# Fitting a nanobody to a YdhG-like protein

The surface covered by this nanobody, on a YdhG-like domain-containing protein from Bacteroidota, consisted mainly of strands and their adjoining loops, with aromatic rings set among polar side chains.

Target sequence: MSTVAFKSIEAYHAQFPQEVKTRLQKLFQILQQELPGAEICFRYNMPTFRYTKNVVHYAAFTAHIGFYPTPKPILFFKNELSTFKTSKGAIQFQHNQPMPWELIKTIVRYRLKQV

Starting nanobody: QVQLVESGGGLVQAGGSLRLSCAASGNIPSLKLVGWYRQTPGSQRELVATILLDTGWTAGNTNYVDSVKGRFTISGDNAKNTVYLQMSSLKPEDTAVYYCNLGNIFFPDLDSEPYWGQGTQVTVSS

Predicted complex (target, then binder):
């Protein structure tokens, strides 16, 4: 079922420098583990995990990875996110800073409860 | 509250080039999917190219339909809040009204109306 989607995700990650690719691969693995049975597809030119509706998206840019878990988790975790750039529905993880993998897992688990 | 204004269309000989501009104003979101579509009379608008942008108008992830790959380039300009479509090696079948679109990337993803410009005519003569 998801073989075509996995190849498309691999192709998406492969277009970025190795350091970014490694982060994207780990992010994908975390999302796959935390969102069992979610459809994996592209929406808005972004890797997307969805059940009946979009759950999370992510994308890489020149200086950061964007993570898009919708606005409510970002508001809920605003204190934990205080060192990251955020906007409505969006979190930026700069390439030159460590990824907050445990916080990402926490945010995704919160988001899953909403769906 | 977003306005999109296309410009740069016109009449051009086959094999020629044009650059379309889509200037955006109003309350523009940081994360945005900007696209160029085209339409001939009696047909639905068809996608030509898209660019996903976050914070600014440059260095975004692009996508093109097969018929324009290698000939068209979508890009942006931070100084002017503008997305361009550089069209080269134009063919008569590229003749259409070209529209700029700013899609809302909302969470959840449903029911946000995209913003459209009024269009600019491109006519490619043989």
């Amino acid at each position: 079922m998801s073989t075509v989607a996995f190849k498309s995700i691999e192709a998406y990650h492969a277009q970025f420098p190795q350091e970014v690719k490694t982060r994207l691969q780990k992010l994908f693995q975390i999302l796959q583990q935390e969102l069992p049975g979610a459809e994996i597809c592209f929406r808005y030119n972004m890797p997307t995990f969805r059940y009946t509706k979009n759950v999370v998206h992510y994308a890489a840019f020149t200086a950061h990875i964007g993570f898009y878990p919708t606005p409510k988790p970002i508001l809920f975790f605003k204190n934990e996110l205080s060192t990251f750039k955020t906007s409505k529905g969006a979190i930026q993880f700069q390439h030159n800073q460590p990824m907050p993998w445990e916080l990402i897992k926490t945010i995704v688990r919160y988001r899953l409860k909403q769906v | 509250q977003v306005q999109l204004v296309e410009s740069g269309g016109g009449l051009v000989q086959a094999g020629g080039s044009l650059r379309l501009s889509c200037a955006a104003s109003g309350n523009i979101p940081s994360l945005k999917l900007v696209g160029w579509y085209r339409q001939t009379p009696g047909s639905q608008r068809e996608l030509v190219a898209t660019i996903l942008l976050d914070t600014g108008w440059t260095a975004g992830n692009t996508n093109y339909v097969d018929s324009v790959k290698g000939r068209f380039t979508i890009s942006g300009d931070n100084a002017k809040n503008t997305v361009y479509l550089q069209m080269s090696s134009l063919k008569p079948e590229d003749t259409a009204v070209y529209y700029c679109n700013l899609g809302n990337i909302f969470f959840p993803d449903l029911d946000s109306e995209p913003y459209w410009g009024q269009g600019t005519q491109v006519t490619v003569s043989s």

All structures and binding outcomes here were computed, not measured. Numbering runs sequentially along each chain, without an antibody scheme.

Initially, binder L33 and I105 lay against target Y44, binder L52 covered target M46 and F61, and binder D54 hydrogen-bonded to target H64 and Y68. Each step made substitutions in the reference, the best nanobody so far, and was compared with it.

## 1. L52N/A59L

The predicted effect of L52N/A59L on binding was strongly unfavorable. In CDR2, L52 had rested on target M46 and F61, while binder A59 only grazed target F61 and T62. The variant could not be placed reliably. A polar amide probably suited that greasy patch poorly, although A59L may have contributed.

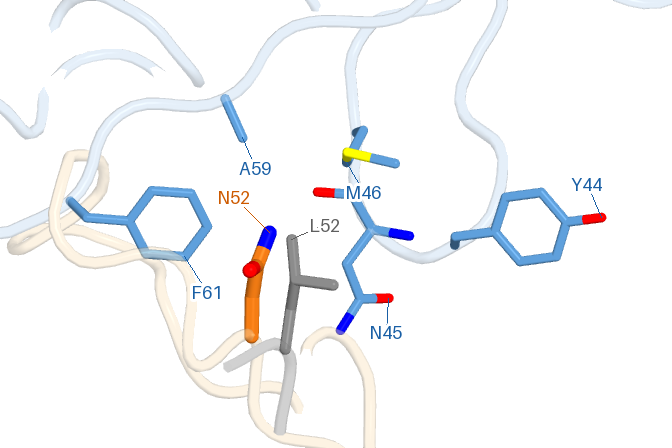
L52N laid onto the earlier pose near target M46 and F61, with the old side chain gray, the new one orange and target residues blue. The close-ups each come from a single predicted structure, whose polar contacts are dashed; the text goes by what most predictions agree on, which may be fewer bonds.

## 2. S30N/D54P

S30N/D54P severely impaired modelled binding, leaving no trustworthy pose. Binder S30 had made no persistent contact, whereas D54 had touched target F61 and hydrogen-bonded to H64 and Y68. Proline cannot make those side-chain bonds and restricts the backbone, so D54P was the likelier cause.

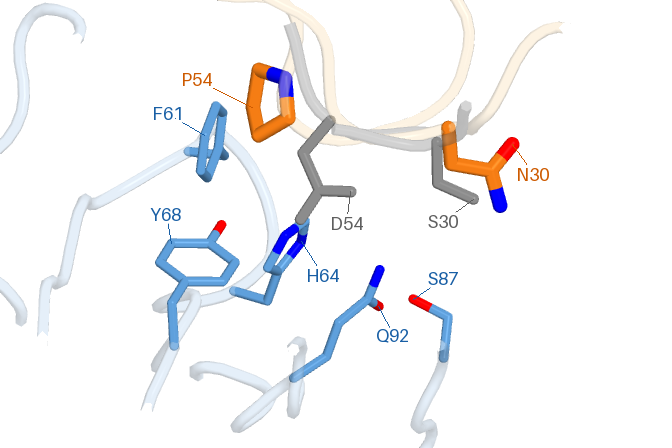
D54P and S30N laid onto the earlier pose, with target F61, H64 and Y68.

## 3. G103K/N104P

Judged against the reference, G103K/N104P improved predicted binding and was carried forward. In CDR3, K103 lay against target Y44, which glycine had not engaged, while P104 gave up a glancing contact with that ring. Binder F107 left target T70. Both lysine packing and loop stiffening by proline could have helped.

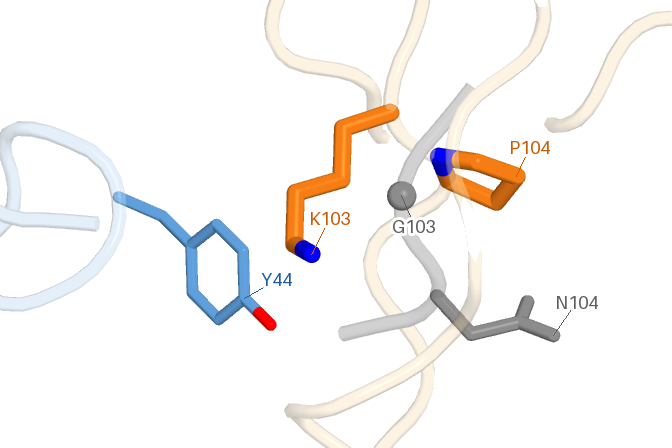
G103K and N104P beside target Y44.

## 4. D54T/I105W

With D54T/I105W, computed target engagement fell far below the reference. Binder T54 still touched target F61 but lost the packing and hydrogen bond with H64. Binder W105 kept target Y44 and added H57, while binder F107 left target H57 and Y68 for P71. The missing bond, crowding by the indole, or both may have been responsible.

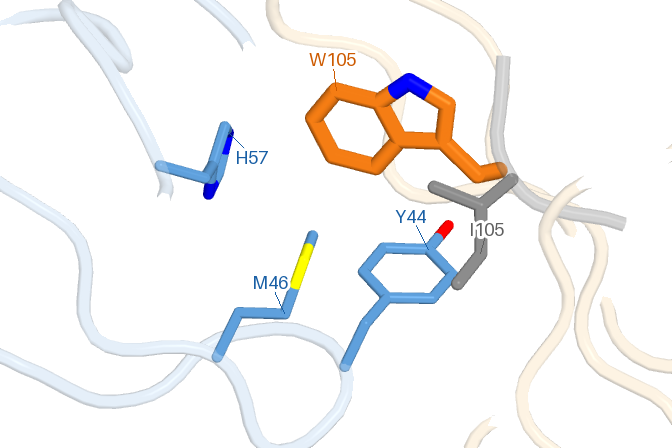
I105W with target Y44, M46 and H57.

## 5. L33V/K103R

L33V/K103R was predicted to make the nanobody bind worse. The shorter V33 in CDR1 retained target Y44 but no longer reached N45, and binder R103 lost lysine's contact with target Y44. New packing between binder T58 and target F61 apparently did not compensate.

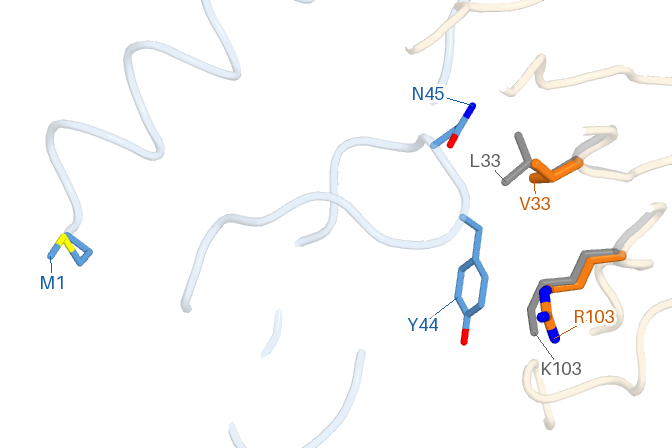
L33V and K103R with target Y44 and N45.

## 6. L52D/T55Y/L110I

L52D/T55Y/L110I came out as highly unfavorable for predicted binding, with no dependable pose. Binder T55 and L110 had merely brushed target Q92 and Y44, respectively, but L52D put a charge where leucine had covered target M46 and F61. As in step 1, lost hydrophobic packing was a plausible cause, though not isolated.

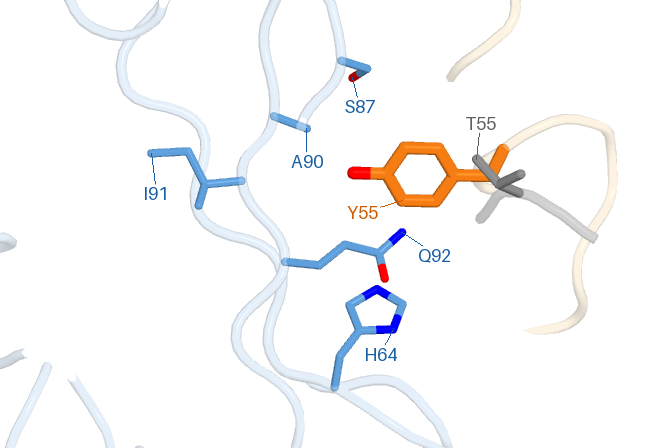
T55Y with target H64, S87 and Q92.

## 7. L33I/L110R

L33I/L110R sharply weakened modelled binding, and the variant's placement was uncertain. Binder L33 had fitted against target Y44 and N45, while binder L110 scarcely met the tyrosine. Isoleucine branches near the backbone, like the valine of step 5, and may have fitted poorly; the long, charged arginine could also have interfered.

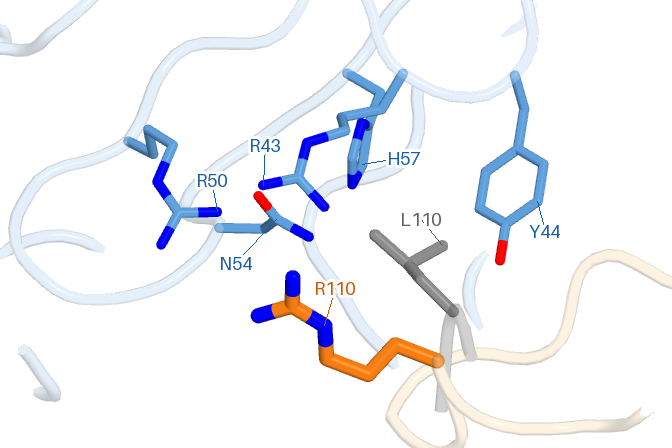
L110R laid onto the earlier pose near target R43, Y44 and R50.

## 8. T50N/T58M/A59V

The computed effect of T50N/T58M/A59V was an improvement, making this the new reference. Binder N50 preserved the hydrogen bond to target N45. Where T58 had skimmed the surface, M58 settled against target F16, P17, F61 and T62. Binder V59 traded a backbone hydrogen bond with target T62 for a light touch on Q15. Methionine's flexible, nonpolar reach seemed the likeliest benefit, but was not tested alone.

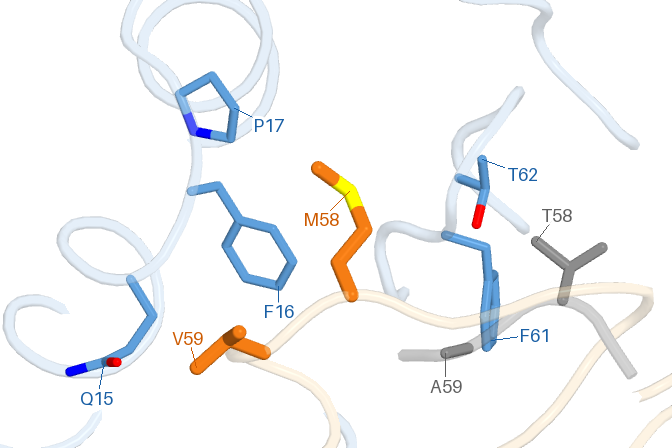
T58M and A59V, with the old binder laid onto the new pose, near target Q15, F16, P17, F61 and T62.

## 9. I105L/L110D

Predicted engagement rose with I105L/L110D, and both substitutions were kept. Binder L105 lay on target Y44 as isoleucine had, and position 110 made no lasting contact before or after. Their neighbours rearranged: binder P108 gained target Y44, and binder F107 moved from target M46, H57 and Y68 to P71 and K88. The benefit may have come from reseating CDR3.

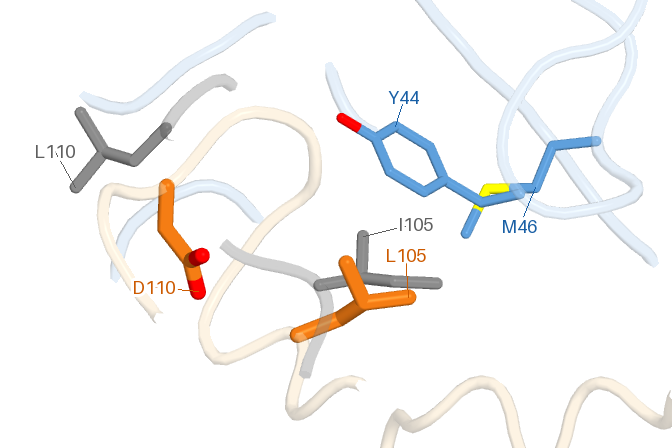
I105L and L110D with target Y44 and M46.

## 10. W57L/D109T

W57L/D109T was expected to make the design bind far worse. Binder L57 kept the backbone hydrogen bond to target T62. Binder D109, however, had packed against and hydrogen-bonded to target Y44 and N54, and threonine held none of this. That loss probably outweighed scattered gains elsewhere, although removing the tryptophan may also have mattered.

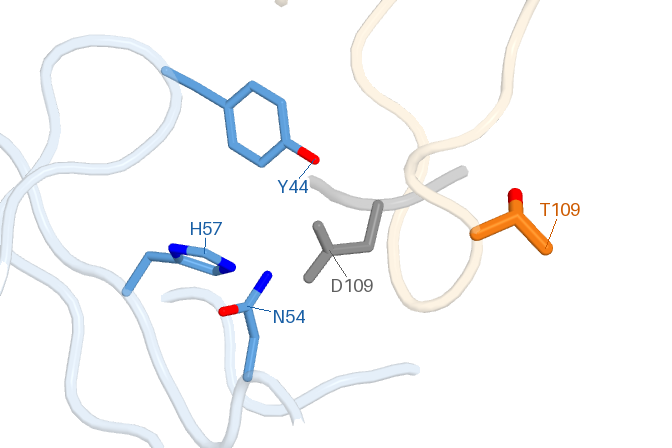
D109T with target Y44, N54 and H57.

## 11. L31I/V59A

L31I/V59A had an unfavorable effect on computed binding. Binder L31 had spanned target M46, F61 and Y68, whereas isoleucine reached only F61. Binder A59 lost valine's faint contact with target Q15. Binder D54 also switched from target H64 to T62, which lost its bond to binder W57, suggesting a wider disturbance of CDR2.

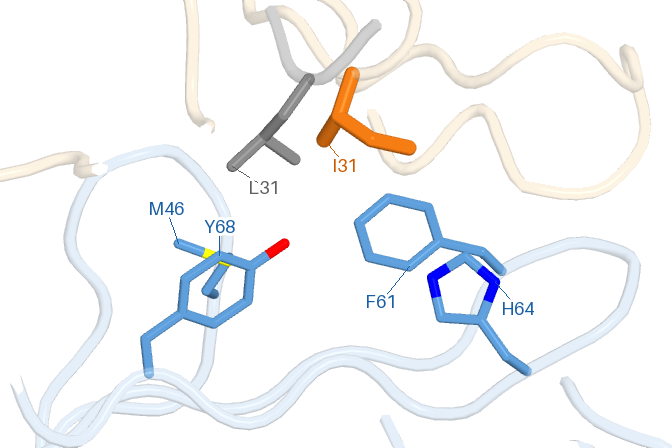
L31I with target M46, F61, H64 and Y68.

## 12. G56D/F107W

G56D/F107W impaired predicted binding. Binder W107 met target P71, K88 and G89 just as phenylalanine had, so its larger ring found no new partner. Binder D56 made no stable contact; nearby, W57 lost its bond to target T62 and M58 came off target F16 and P17. CDR2 may have needed glycine's backbone freedom.

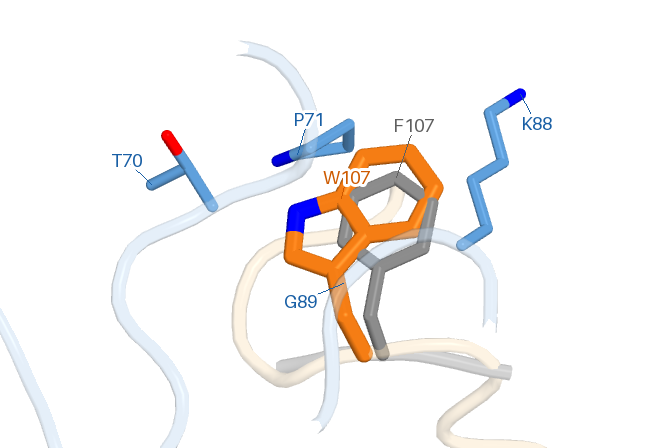
F107W with target P71, K88 and G89.

## 13. I51N/G56D/V59I

Against the reference, I51N/G56D/V59I brought a large reduction in modelled binding. All three positions had only marginal target contacts, which explained little. Elsewhere, binder L31, W57 and M58 lost their respective contacts with target F61, T62 and P17. Replacing the hydrophobic I51 may have unsettled the nanobody's own packing, compounding the loss of glycine.

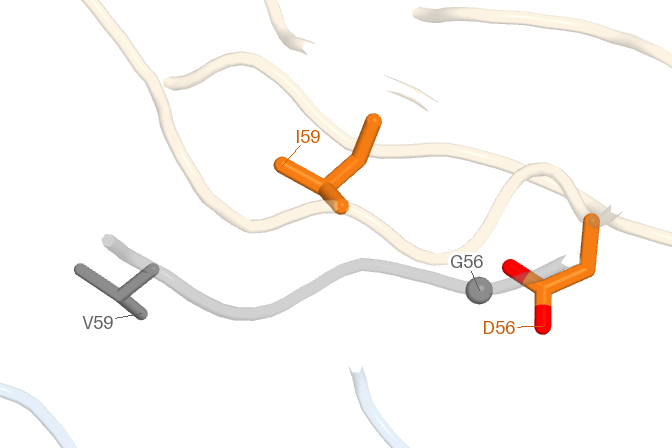
G56D and V59I, with the old binder laid onto the new pose.

## 14. L31I/D54E/P108L

Computed engagement dropped with L31I/D54E/P108L, and the pose shifted. Binder E54 kept aspartate's partners and added target Y68 and Q92, but binder I31 retained only target Y68. Binder P108 had nestled among target Y44, M46, H57 and Y68; leucine went instead to P71 and K88, which binder F107 vacated. Binder D109 lost its backbone bond to target Y44. These losses apparently outweighed glutamate's extra contacts.

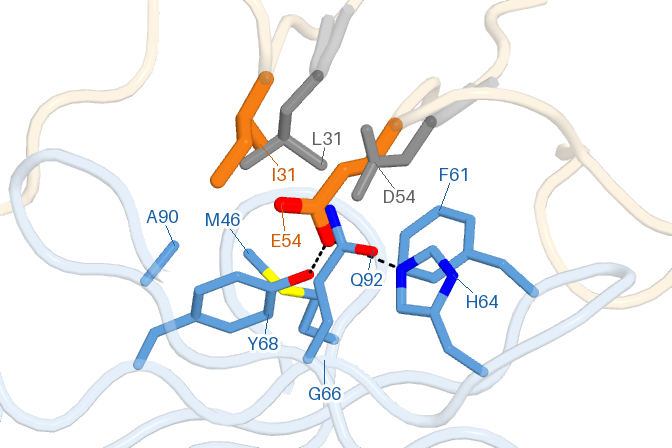
D54E and L31I with target M46, F61, H64, Y68 and Q92.

## 15. T55G/W57F

T55G/W57F left predicted binding about the same, so the reference stood. Neither residue at binder position 55 engaged the target consistently. Binder F57 only brushed target T62, where tryptophan had made a backbone hydrogen bond, and binder M58 lost target P17. Those contacts therefore seemed dispensable, and were unlikely to explain steps 12 and 13 by themselves.

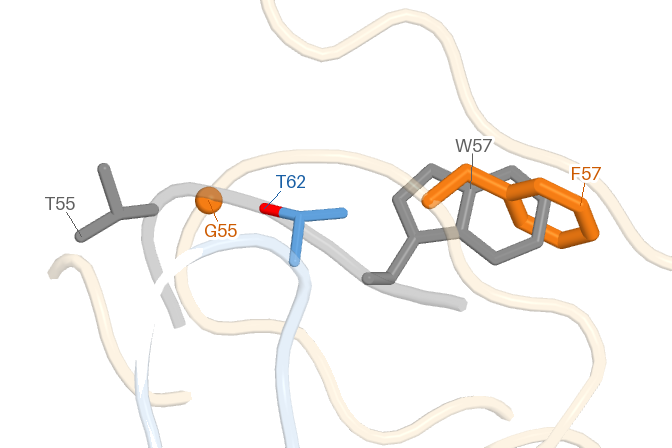
W57F and T55G near target T62.

## 16. L31F/I51V

The prediction for L31F/I51V was unfavorable. Binder F31 retained target M46, F61 and Y68, and binder V51 still grazed target N45. Binder M58 and N61 lost target P17 and F61, respectively, but that had also happened in the neutral step 15. The contacts did not explain this result.

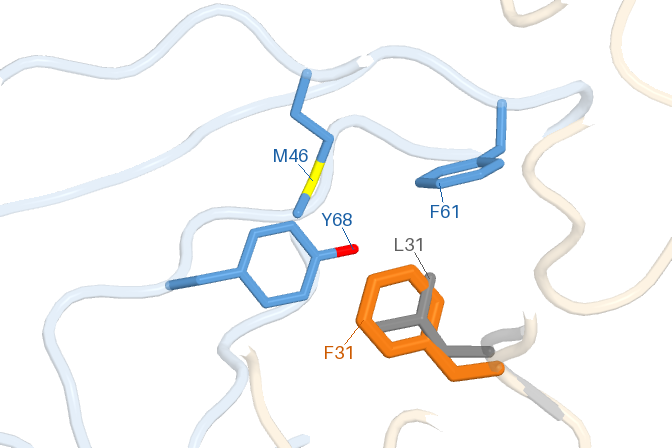
L31F with target M46, F61 and Y68.

## 17. N50W/L105M

N50W/L105M greatly impaired modelled binding. Binder M105 stayed on target Y44, but binder W50 lost the hydrogen bond to target N45. The pose shifted, separating binder L31 from target F61 and binder L33 from target N45, and breaking the bond between binder D54 and target H64. A bulky indole at a small polar site plausibly forced the movement.

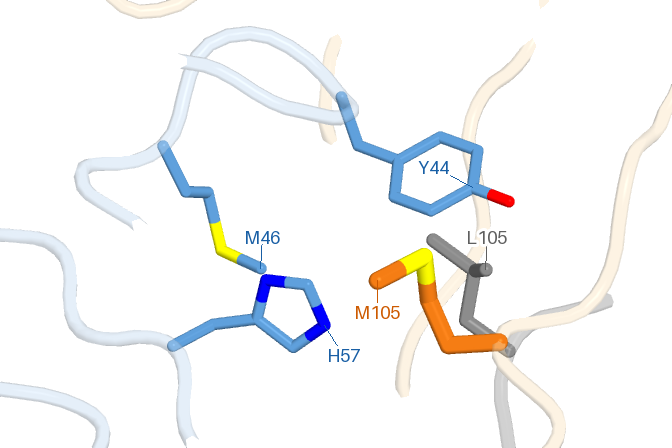
L105M, with the old binder laid onto the new pose, near target Y44, M46 and H57.

## What this target wants from a binder

The best design emerged from step 9, carrying T50N/T58M/A59V/G103K/N104P/I105L/L110D. It was predicted to bind far better than the starting nanobody, with a confidently modelled interface.

Final sequence: QVQLVESGGGLVQAGGSLRLSCAASGNIPSLKLVGWYRQTPGSQRELVANILLDTGWMVGNTNYVDSVKGRFTISGDNAKNTVYLQMSSLKPEDTAVYYCNLKPLFFPDDDSEPYWGQGTQVTVSS

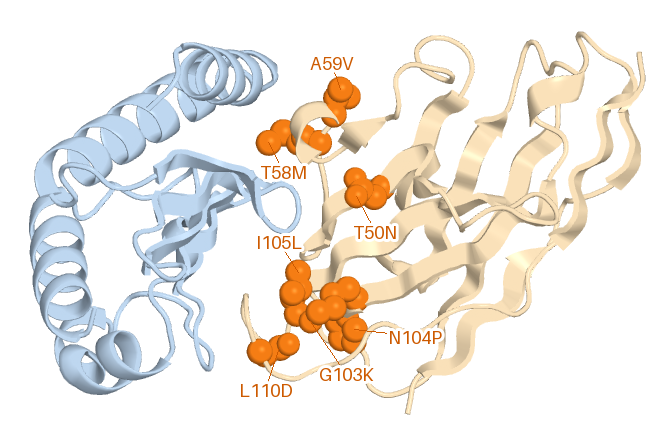
The whole final complex, with the target pale blue, the binder pale orange and side chains that differ from the start as orange spheres.

The predictions favored hydrophobic cover over target M46 and F61, supplied by leucines at binder positions 31 and 52 and extended toward target F16 and P17 by binder M58. Around target Y44, they favored leucines at binder positions 33 and 105 and a compact proline at 108, with binder F107 alongside on target P71, K88 and G89. Short polar side chains completed the fit: binder N50 bonded to target N45, binder D54 to target H64, and binder D109 to target Y44 and N54.

Because substitutions always came in groups, the individual warnings remained inferences. The predictions disfavored binders with polar residues at 51 or 52, β-branched residues at 31 or 33, tryptophan at 50, aspartate replacing G56, or side chains that gave up the hydrogen bonds at 54 and 109.